The SMP-LTD domain-containing protein from Hamiltosporidium poses a problem of mixed chemistry. At the site considered here, a helix rich in carboxylates runs beside aromatic and aliphatic side chains, so a binder must cover nonpolar surface while compensating any charges it withdraws from water. The binder is a nanobody, and each mutant is compared with the parent sequence, the best design up to that point. All structures and outcomes are computed predictions, with no affinity measurements behind them.

Target sequence: MKITEYTTGYLIPIKISIPLFSFETKFVYNIKSSLNLETFIDILLVEFKSSITRRTIKESSLKNVKELLKYQISHQIHYFNSLINNPRIRDTSYDVPLIISIEKESISIKENIVLPSFINYEIEIFCNDFCIENNVSTEFSGEMSFSLREQIMCFFANISQEMSENTSNVS

Starting nanobody: QVQLVESGGGLVQAEGSLRLSCLVSGDRFSRSVLGWYRQAPGKQREFVARISSRGEIGYADSVRGRFTISKDNSKKTLYLQMGSLQPEDTAVYYCRLVSHRDYWGQGTQVTVSS

A model of the two together, with the target as the first chain:
Amino acid sequence: MKITEYTTGYLIPIKISIPLFSFETKFVYNIKSSLNLETFIDILLVEFKSSITRRTIKESSLKNVKELLKYQISHQIHYFNSLINNPRIRDTSYDVPLIISIEKESISIKENIVLPSFINYEIEIFCNDFCIENNVSTEFSGEMSFSLREQIMCFFANISQEMSENTSNVS
Amino acid sequence: QVQLVESGGGLVQAEGSLRLSCLVSGDRFSRSVLGWYRQAPGKQREFVARISSRGEIGYADSVRGRFTISKDNSKKTLYLQMGSLQPEDTAVYYCRLVSHRDYWGQGTQVTVSS
């Protein structure tokens, strides 16, 4: 039997926006992913090309899009990694207030819940269970889990900012 | 409906050991995140340990190395093995099954005398 405290990395919510091409995407990323960043960016470029309504795009514009994708992804990975490695966040479990919101044609659900910050590894299971218990299609589970992960990261960001503000009050 | 019942608390001398149990009713035990929390007099309830549905474990720094969380899916029972107990570990200990309707046990008192 192997005793393990943490065996997986954090799953972080990444958002991509390229307004010039009306391209937006979001996905959950595993910080410990073995897929190198360049390969992942090339996969995203395929998604970008298939999503634009114009048939052709100049190679120079495509190169600029590639650099923008690299910048946005790398910046978010670095930012979230620094948050989760903050000792106050890493070494403490918080009760995190969260909002579940599902708004579709005939369905509107908005609930306030409180989850432990450790739930980060189990958010997808939680969301799937929520959908089943409330007779909501599990197709909403993915968007719900992304939203909850965003809210958890926002909570962590606020804790980090409060610590910085407290130390600056001395002068 | 999910019900959680803690047991195994009591009075113990410093450096002693206790094993807490939490019996969970219902069908959600094996697929839920389970945890132990504690509340000392005059303090807010604090996290102690958790175990995910996949068996991934986390501890509060104050108990790391002294406490061991485990579970038995066939008995629907969550455990906390507490060793090297100190007076600062004195609290009511609660088990939790994490859900959108969040379930807690009623608690079991642990008292560590010097």

Residues are numbered sequentially along each chain, without an antibody numbering scheme, and every mutation is in the binder.

## Mutant R96M

Arg96, in CDR3, forms a salt bridge with the target's Asp95. After R96M, predicted binding deteriorates, and the parent sequence is retained. The mutant cannot be placed reliably on the target. Methionine preserves much of arginine's length but none of its charge, which suggests that the charged group matters.

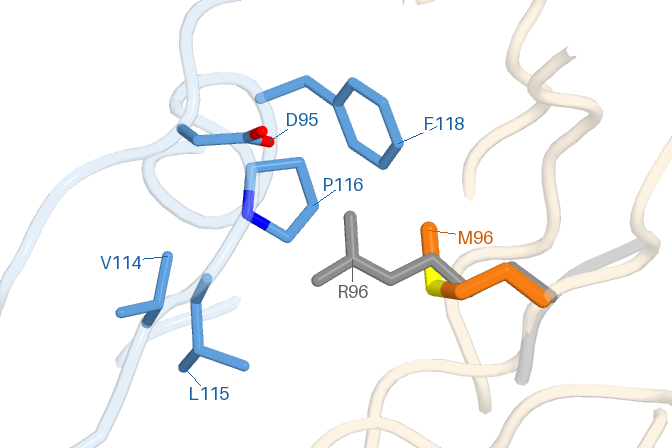
R96M with target Asp95, Val114, Leu115, Pro116 and Phe118; in close-ups the old side chain is gray, the new one orange and target residues blue. Throughout, dashed lines are the polar contacts of just the one model drawn; the text counts only contacts that most of the models share.

## Mutant D102E

Asp102, also in CDR3, only grazes the target's Val114. The prediction for D102E is that binding weakens, so the mutation is dropped. No dependable binding geometry emerges. The charge is unchanged, and so marginal a contact does not explain the cost of an extra methylene.

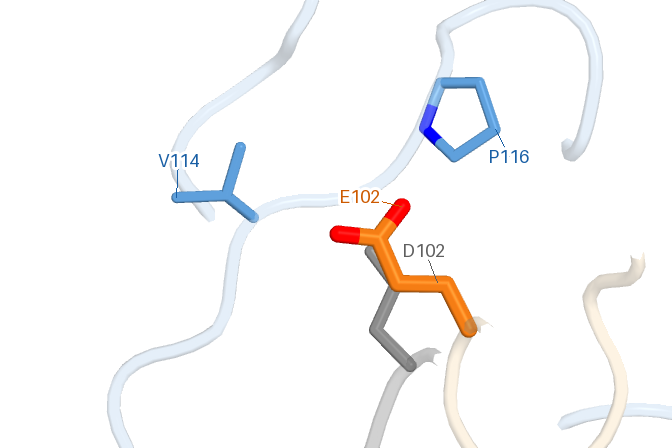
D102E with target Val114 and Pro116.

## Mutant I57L

Ile57 of CDR2 makes glancing contact with the target's Tyr6. I57L has no appreciable effect on modelled binding, and isoleucine stays. Leucine finds no persistent partner on the target, consistent with a peripheral position where either isomer serves.

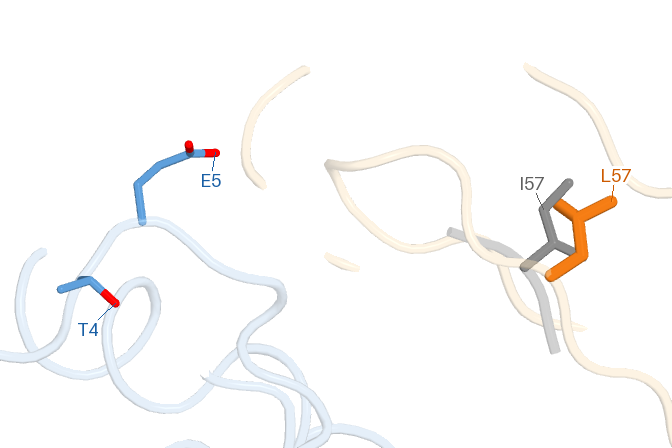
I57L with target Thr4 and Glu5.

## Mutant R54E, I57F, G58A

In CDR2, Arg54 hydrogen bonds to the backbone of target Tyr121, Ile57 brushes target Tyr6, and Gly58 has no lasting contact. The variant combining R54E, I57F and G58A is predicted to bind worse and is set aside. Its placement is uncertain, and the charge reversal, added bulk and reduced backbone freedom cannot be separated as causes.

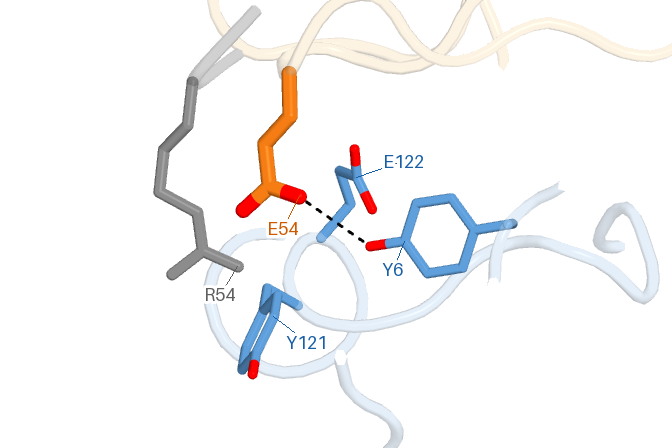
R54E with target Tyr6, Tyr121 and Glu122.

## Mutant D102A

D102A removes the CDR3 carboxylate at the fringe of the target's Val114. It is computed to hinder binding, so aspartate remains. The resulting complex is poorly defined. Since both lengthening and truncation are unfavorable, aspartate may help shape the loop, although its target contacts cannot establish this.

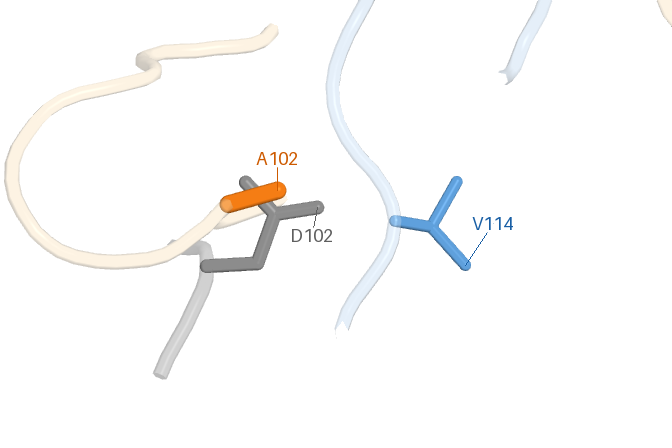
D102A with target Val114.

## Mutant R54H

R54H replaces the CDR2 arginine that bonds to the backbone of the target's Tyr121. Predicted binding remains comparable, and the parent sequence is unchanged. Histidine loses the hydrogen bond and only skims target Thr8 and Glu122, implying that neither this bond nor a full positive charge contributes much here.

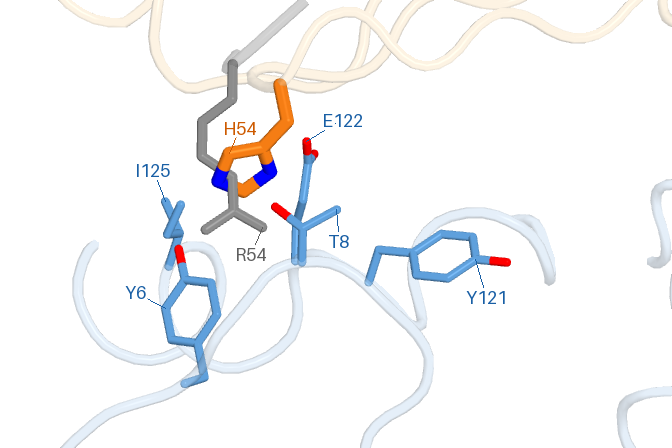
R54H with target Tyr6, Thr8, Tyr121, Glu122 and Ile125.

## Mutant S52H

Ser52 of CDR2 rests against the target's Glu122 and hydrogen bonds to it. With S52H, modelled binding improves, and the mutant becomes the parent sequence. Histidine lies against target Phe118 and Tyr121, while the binder's Glu56 loses its hydrogen bond to target Thr8. Contact between the imidazole and these aromatic residues plausibly outweighs the polar interactions given up.

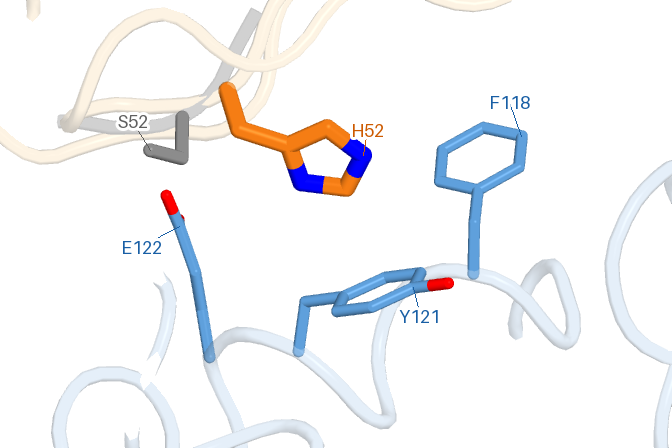
S52H with target Phe118, Tyr121 and Glu122.

## Mutant R96G

In the new parent sequence, Arg96 lies against the target's Pro116. R96G is strongly unfavorable in the prediction and is discarded. No credible arrangement of the complex is found. Glycine removes the side chain and frees the backbone, so lost packing and a looser CDR3 may both contribute.

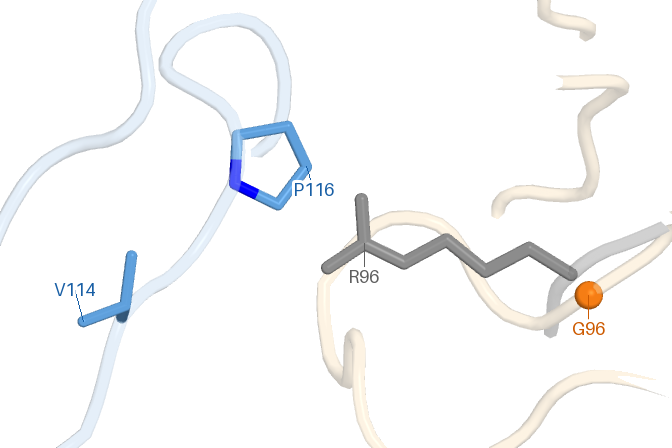
R96G, overlaid on the parent's pose, with target Val114 and Pro116.

## Mutant V33L, R50K, R54E

Val33 of CDR1 contacts target Phe118 and Glu122. In CDR2, Arg50 also meets target Phe118, while Arg54 now only grazes target Thr4 and Glu122. The variant carrying V33L, R50K and R54E is predicted to bind far better, and all three mutations are carried forward.

The nanobody shifts on the target. Leu33 adds target Ile119 to the contacts valine made, and Lys50 reaches target Ile3 and Thr4 as well as Phe118. Binder residues Arg31, Phe47 and Ser53 gain packing against target Ile125, Ile3 and Glu122, respectively, whereas Arg31, His52 and His100 lose it against target Asp129, Tyr121 and Phe126. Better nonpolar coverage may explain the gain, but no single mutation can be credited. Glu54 sits near the like charge of target Glu122 and may merely be tolerated.

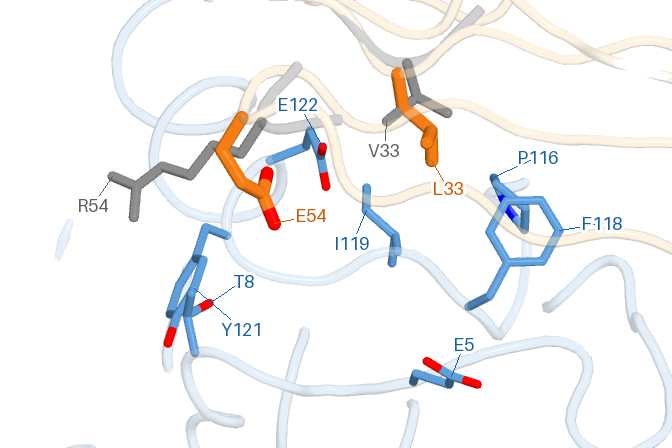
V33L and R54E with target Glu5, Thr8, Pro116, Phe118, Ile119, Tyr121 and Glu122.

## Mutant R96Y

Arg96 now both pairs with the target's Asp95 and leans on its Pro116. R96Y is expected to hinder binding severely, and arginine is kept. The mutant has no well-defined position on the target. A rigid, neutral ring apparently cannot replace a flexible cation, in keeping with the methionine and glycine results.

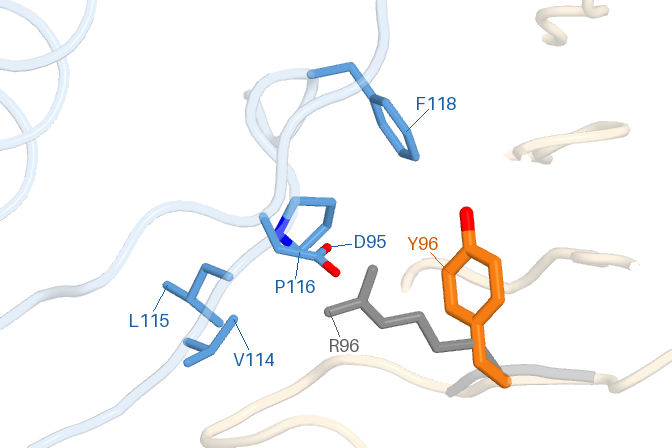
R96Y, overlaid on the parent's pose, with target Asp95, Val114, Leu115, Pro116 and Phe118.

## Mutant S53V

Ser53 of CDR2 sits against the target's Glu122, hydrogen bonding to it through both backbone and hydroxyl. Predicted binding improves after S53V, which joins the parent sequence. Valine preserves the backbone bond and packing and also reaches target Ile125, although binder Arg28 loses packing against target Asp129. The added hydrophobic contact seems to be worth more than the hydroxyl.

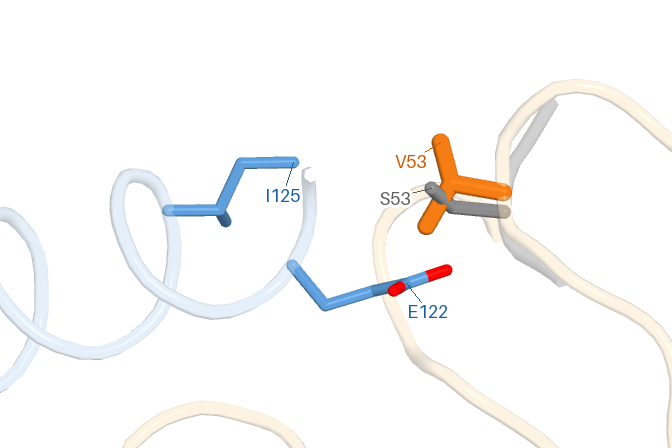
S53V with target Glu122 and Ile125.

## Mutant L33H, H52R, D102I

Leu33 covers target Phe118, Ile119 and Glu122; His52 contacts target Phe118 and bonds to Glu122; and Asp102 brushes target Val114. The computed result of L33H, H52R and D102I together is a large loss of binding, and none is adopted. No reliable complex is obtained. Polarity or charge beside target Phe118 could be responsible, but the other replacements of Asp102 are unfavorable even alone.

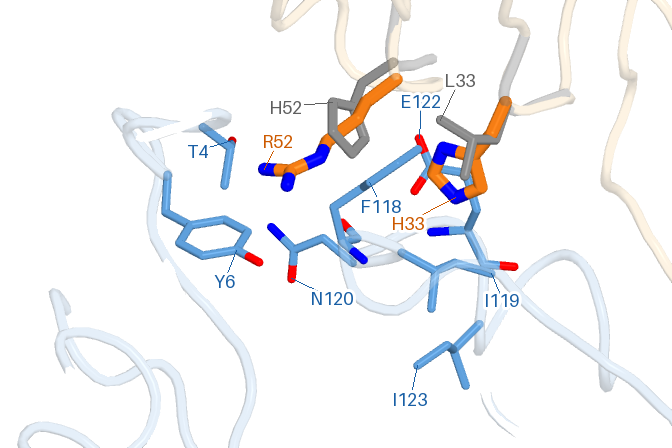
H52R and L33H, overlaid on the parent's pose, with target Thr4, Tyr6, Phe118, Ile119, Asn120, Glu122 and Ile123.

## Mutant R31M, G58P, R96L

Arg31 of CDR1 lies along target Ile125 and forms a salt bridge with Asp129. Gly58 grazes target Ile3, and Arg96 engages target Asp95 and Pro116. Combining R31M, G58P and R96L is highly unfavorable for modelled binding, so the parent sequence stands. The mutant's orientation is unresolved. Removal of the salt bridges is a likely cause, though proline may also distort CDR2.

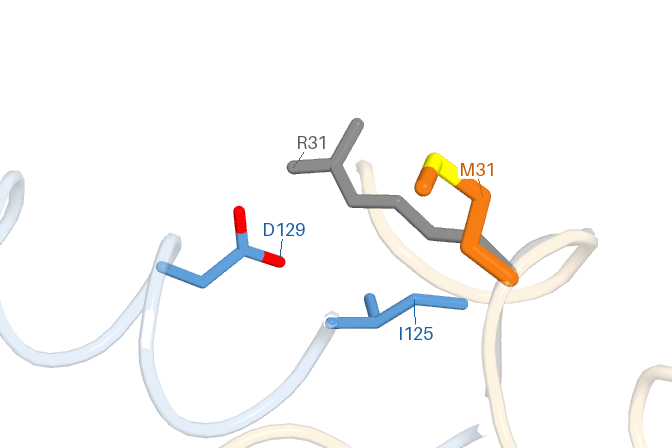
R31M, overlaid on the parent's pose, with target Ile125 and Asp129.

## Mutant L33F, K50R, V53S

Leu33 meets target Phe118, Ile119 and Glu122; Lys50 contacts target Ile3 and Phe118 and bonds to Thr4; and Val53 touches target Glu122 and Ile125. The variant with L33F, K50R and V53S is predicted to bind much worse and is not kept.

Phe33 exchanges target Ile119 for Pro116, Arg50 retains only target Phe118, and Ser53 regains its hydroxyl bond but loses target Ile125. Binder Phe47 loses target Ile3, and Glu56 its bond to the backbone of target Tyr6. Arg28 moves its packing from target Glu133 to Asp129. A new salt bridge from binder Arg101 to target Glu111 evidently does not compensate. Reversing S53V probably accounts for some of the loss, and weaker contact with the target's N-terminal segment may add to it.

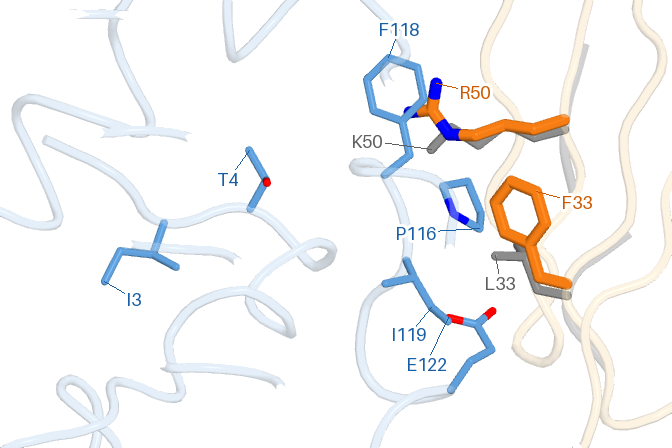
L33F and K50R with target Ile3, Thr4, Pro116, Phe118, Ile119 and Glu122.

## Mutant E56Q

Glu56 of CDR2 hydrogen bonds to the backbone of target Glu5, Tyr6 and Thr7 and to the Thr7 side chain, while resting on Tyr6. E56Q is neutral for predicted binding, and glutamate stays. Glutamine keeps the bonds to the Glu5 backbone and Thr7 side chain, suggesting that hydrogen bonding without a charge suffices.

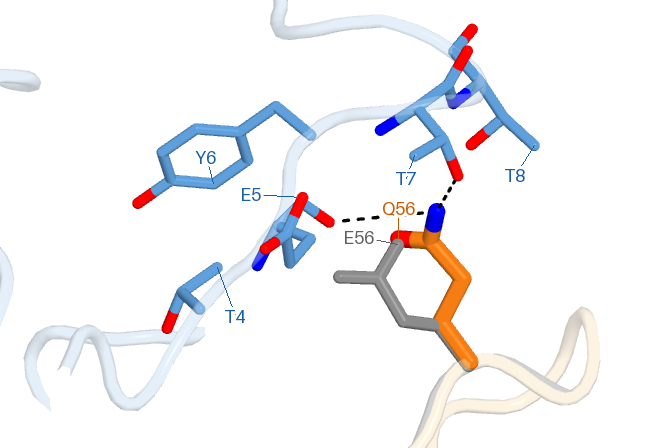
E56Q with target Thr4, Glu5, Tyr6, Thr7 and Thr8.

## Mutant R28Y, L33G, Y59R

Arg28 of CDR1 forms salt bridges with target Asp129 and Glu133, Leu33 covers target Phe118, Ile119 and Glu122, and Tyr59 of CDR2 skims target Ile3. After R28Y, L33G and Y59R, computed binding deteriorates, and the parent sequence is retained.

Tyr28 touches the same carboxylates and hydrogen bonds to Glu133, but cannot pair charges. Gly33 scarcely reaches target Phe118 and Glu122, and Arg59 only brushes target Asp91. As the nanobody shifts, its Tyr37, Phe47 and His52 gain target Phe118, Thr92 and Tyr121, respectively, while Phe47 leaves Phe118 and both Phe47 and Lys50 leave target Ile3. Lost salt bridges and lost leucine packing are both plausible causes.

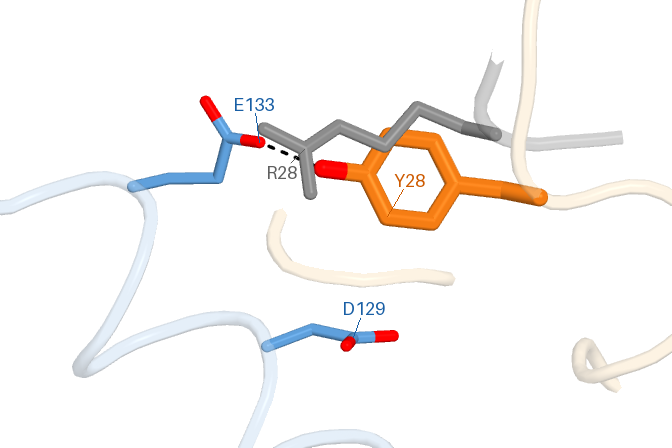
R28Y with target Asp129 and Glu133.

## Mutant R31L

Arg31 spans the target's Ile125 and Asp129, packing against the first and pairing with the second. The prediction for R31L is that binding falls sharply, so arginine remains. The mutant cannot be positioned with confidence. Leucine offers nonpolar surface but no partner for the carboxylate, which points to a need for arginine's charge and reach.

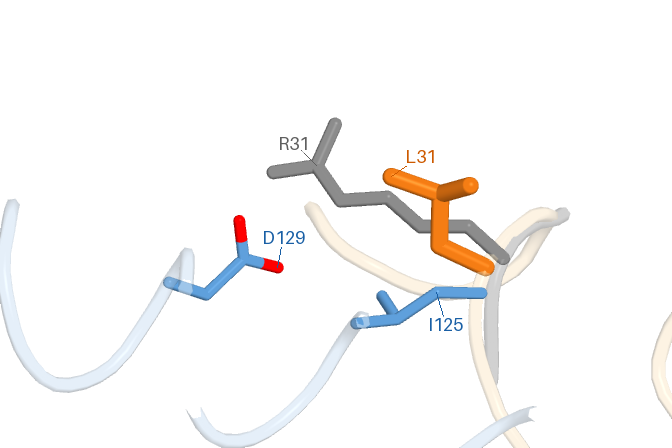
R31L, overlaid on the parent's pose, with target Ile125 and Asp129.

## The resulting design and the preferences of the site

The best design carries V33L, R50K, S52H, S53V and R54E. Its interface is modelled with confidence, and it is predicted to bind far better than the starting nanobody.

Final sequence: QVQLVESGGGLVQAEGSLRLSCLVSGDRFSRSLLGWYRQAPGKQREFVAKIHVEGEIGYADSVRGRFTISKDNSKKTLYLQMGSLQPEDTAVYYCRLVSHRDYWGQGTQVTVSS

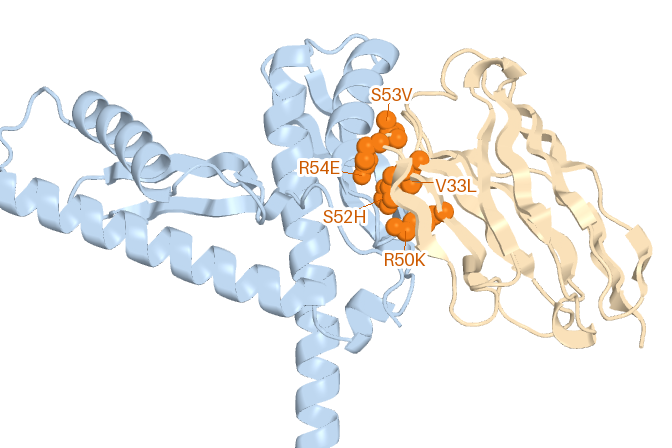
The final complex, with the target in pale blue, the binder in pale orange and side chains that differ from the start as orange spheres.

The predictions favor a binder that surrounds a nonpolar center with long cationic side chains. The clearest cases are Arg31, facing target Ile125 and Asp129, and Arg96, facing target Asp95 and Pro116, where every neutral replacement tried is unfavorable. Arg28 and His100 of the binder also meet target Asp129 and Glu133, although neither is tested alone.

At the center, the predictions favor histidine at binder position 52 against target Phe118, and valine at 53 against target Ile125, with its backbone bond to Glu122 intact. Leu33 and Lys50, supported only by combined mutations, join framework Phe47 in covering target Ile3, Phe118 and Ile119. Position 56 accepts either glutamate or glutamine as a hydrogen-bonding partner for the target's N-terminal loop, and positions 54 and 57 tolerate some variation.

The changes to avoid, on these predictions, are neutralizing binder Arg31 or Arg96, replacing Asp102 despite its slight contact and, less certainly, placing a polar, aromatic or very small residue at position 33.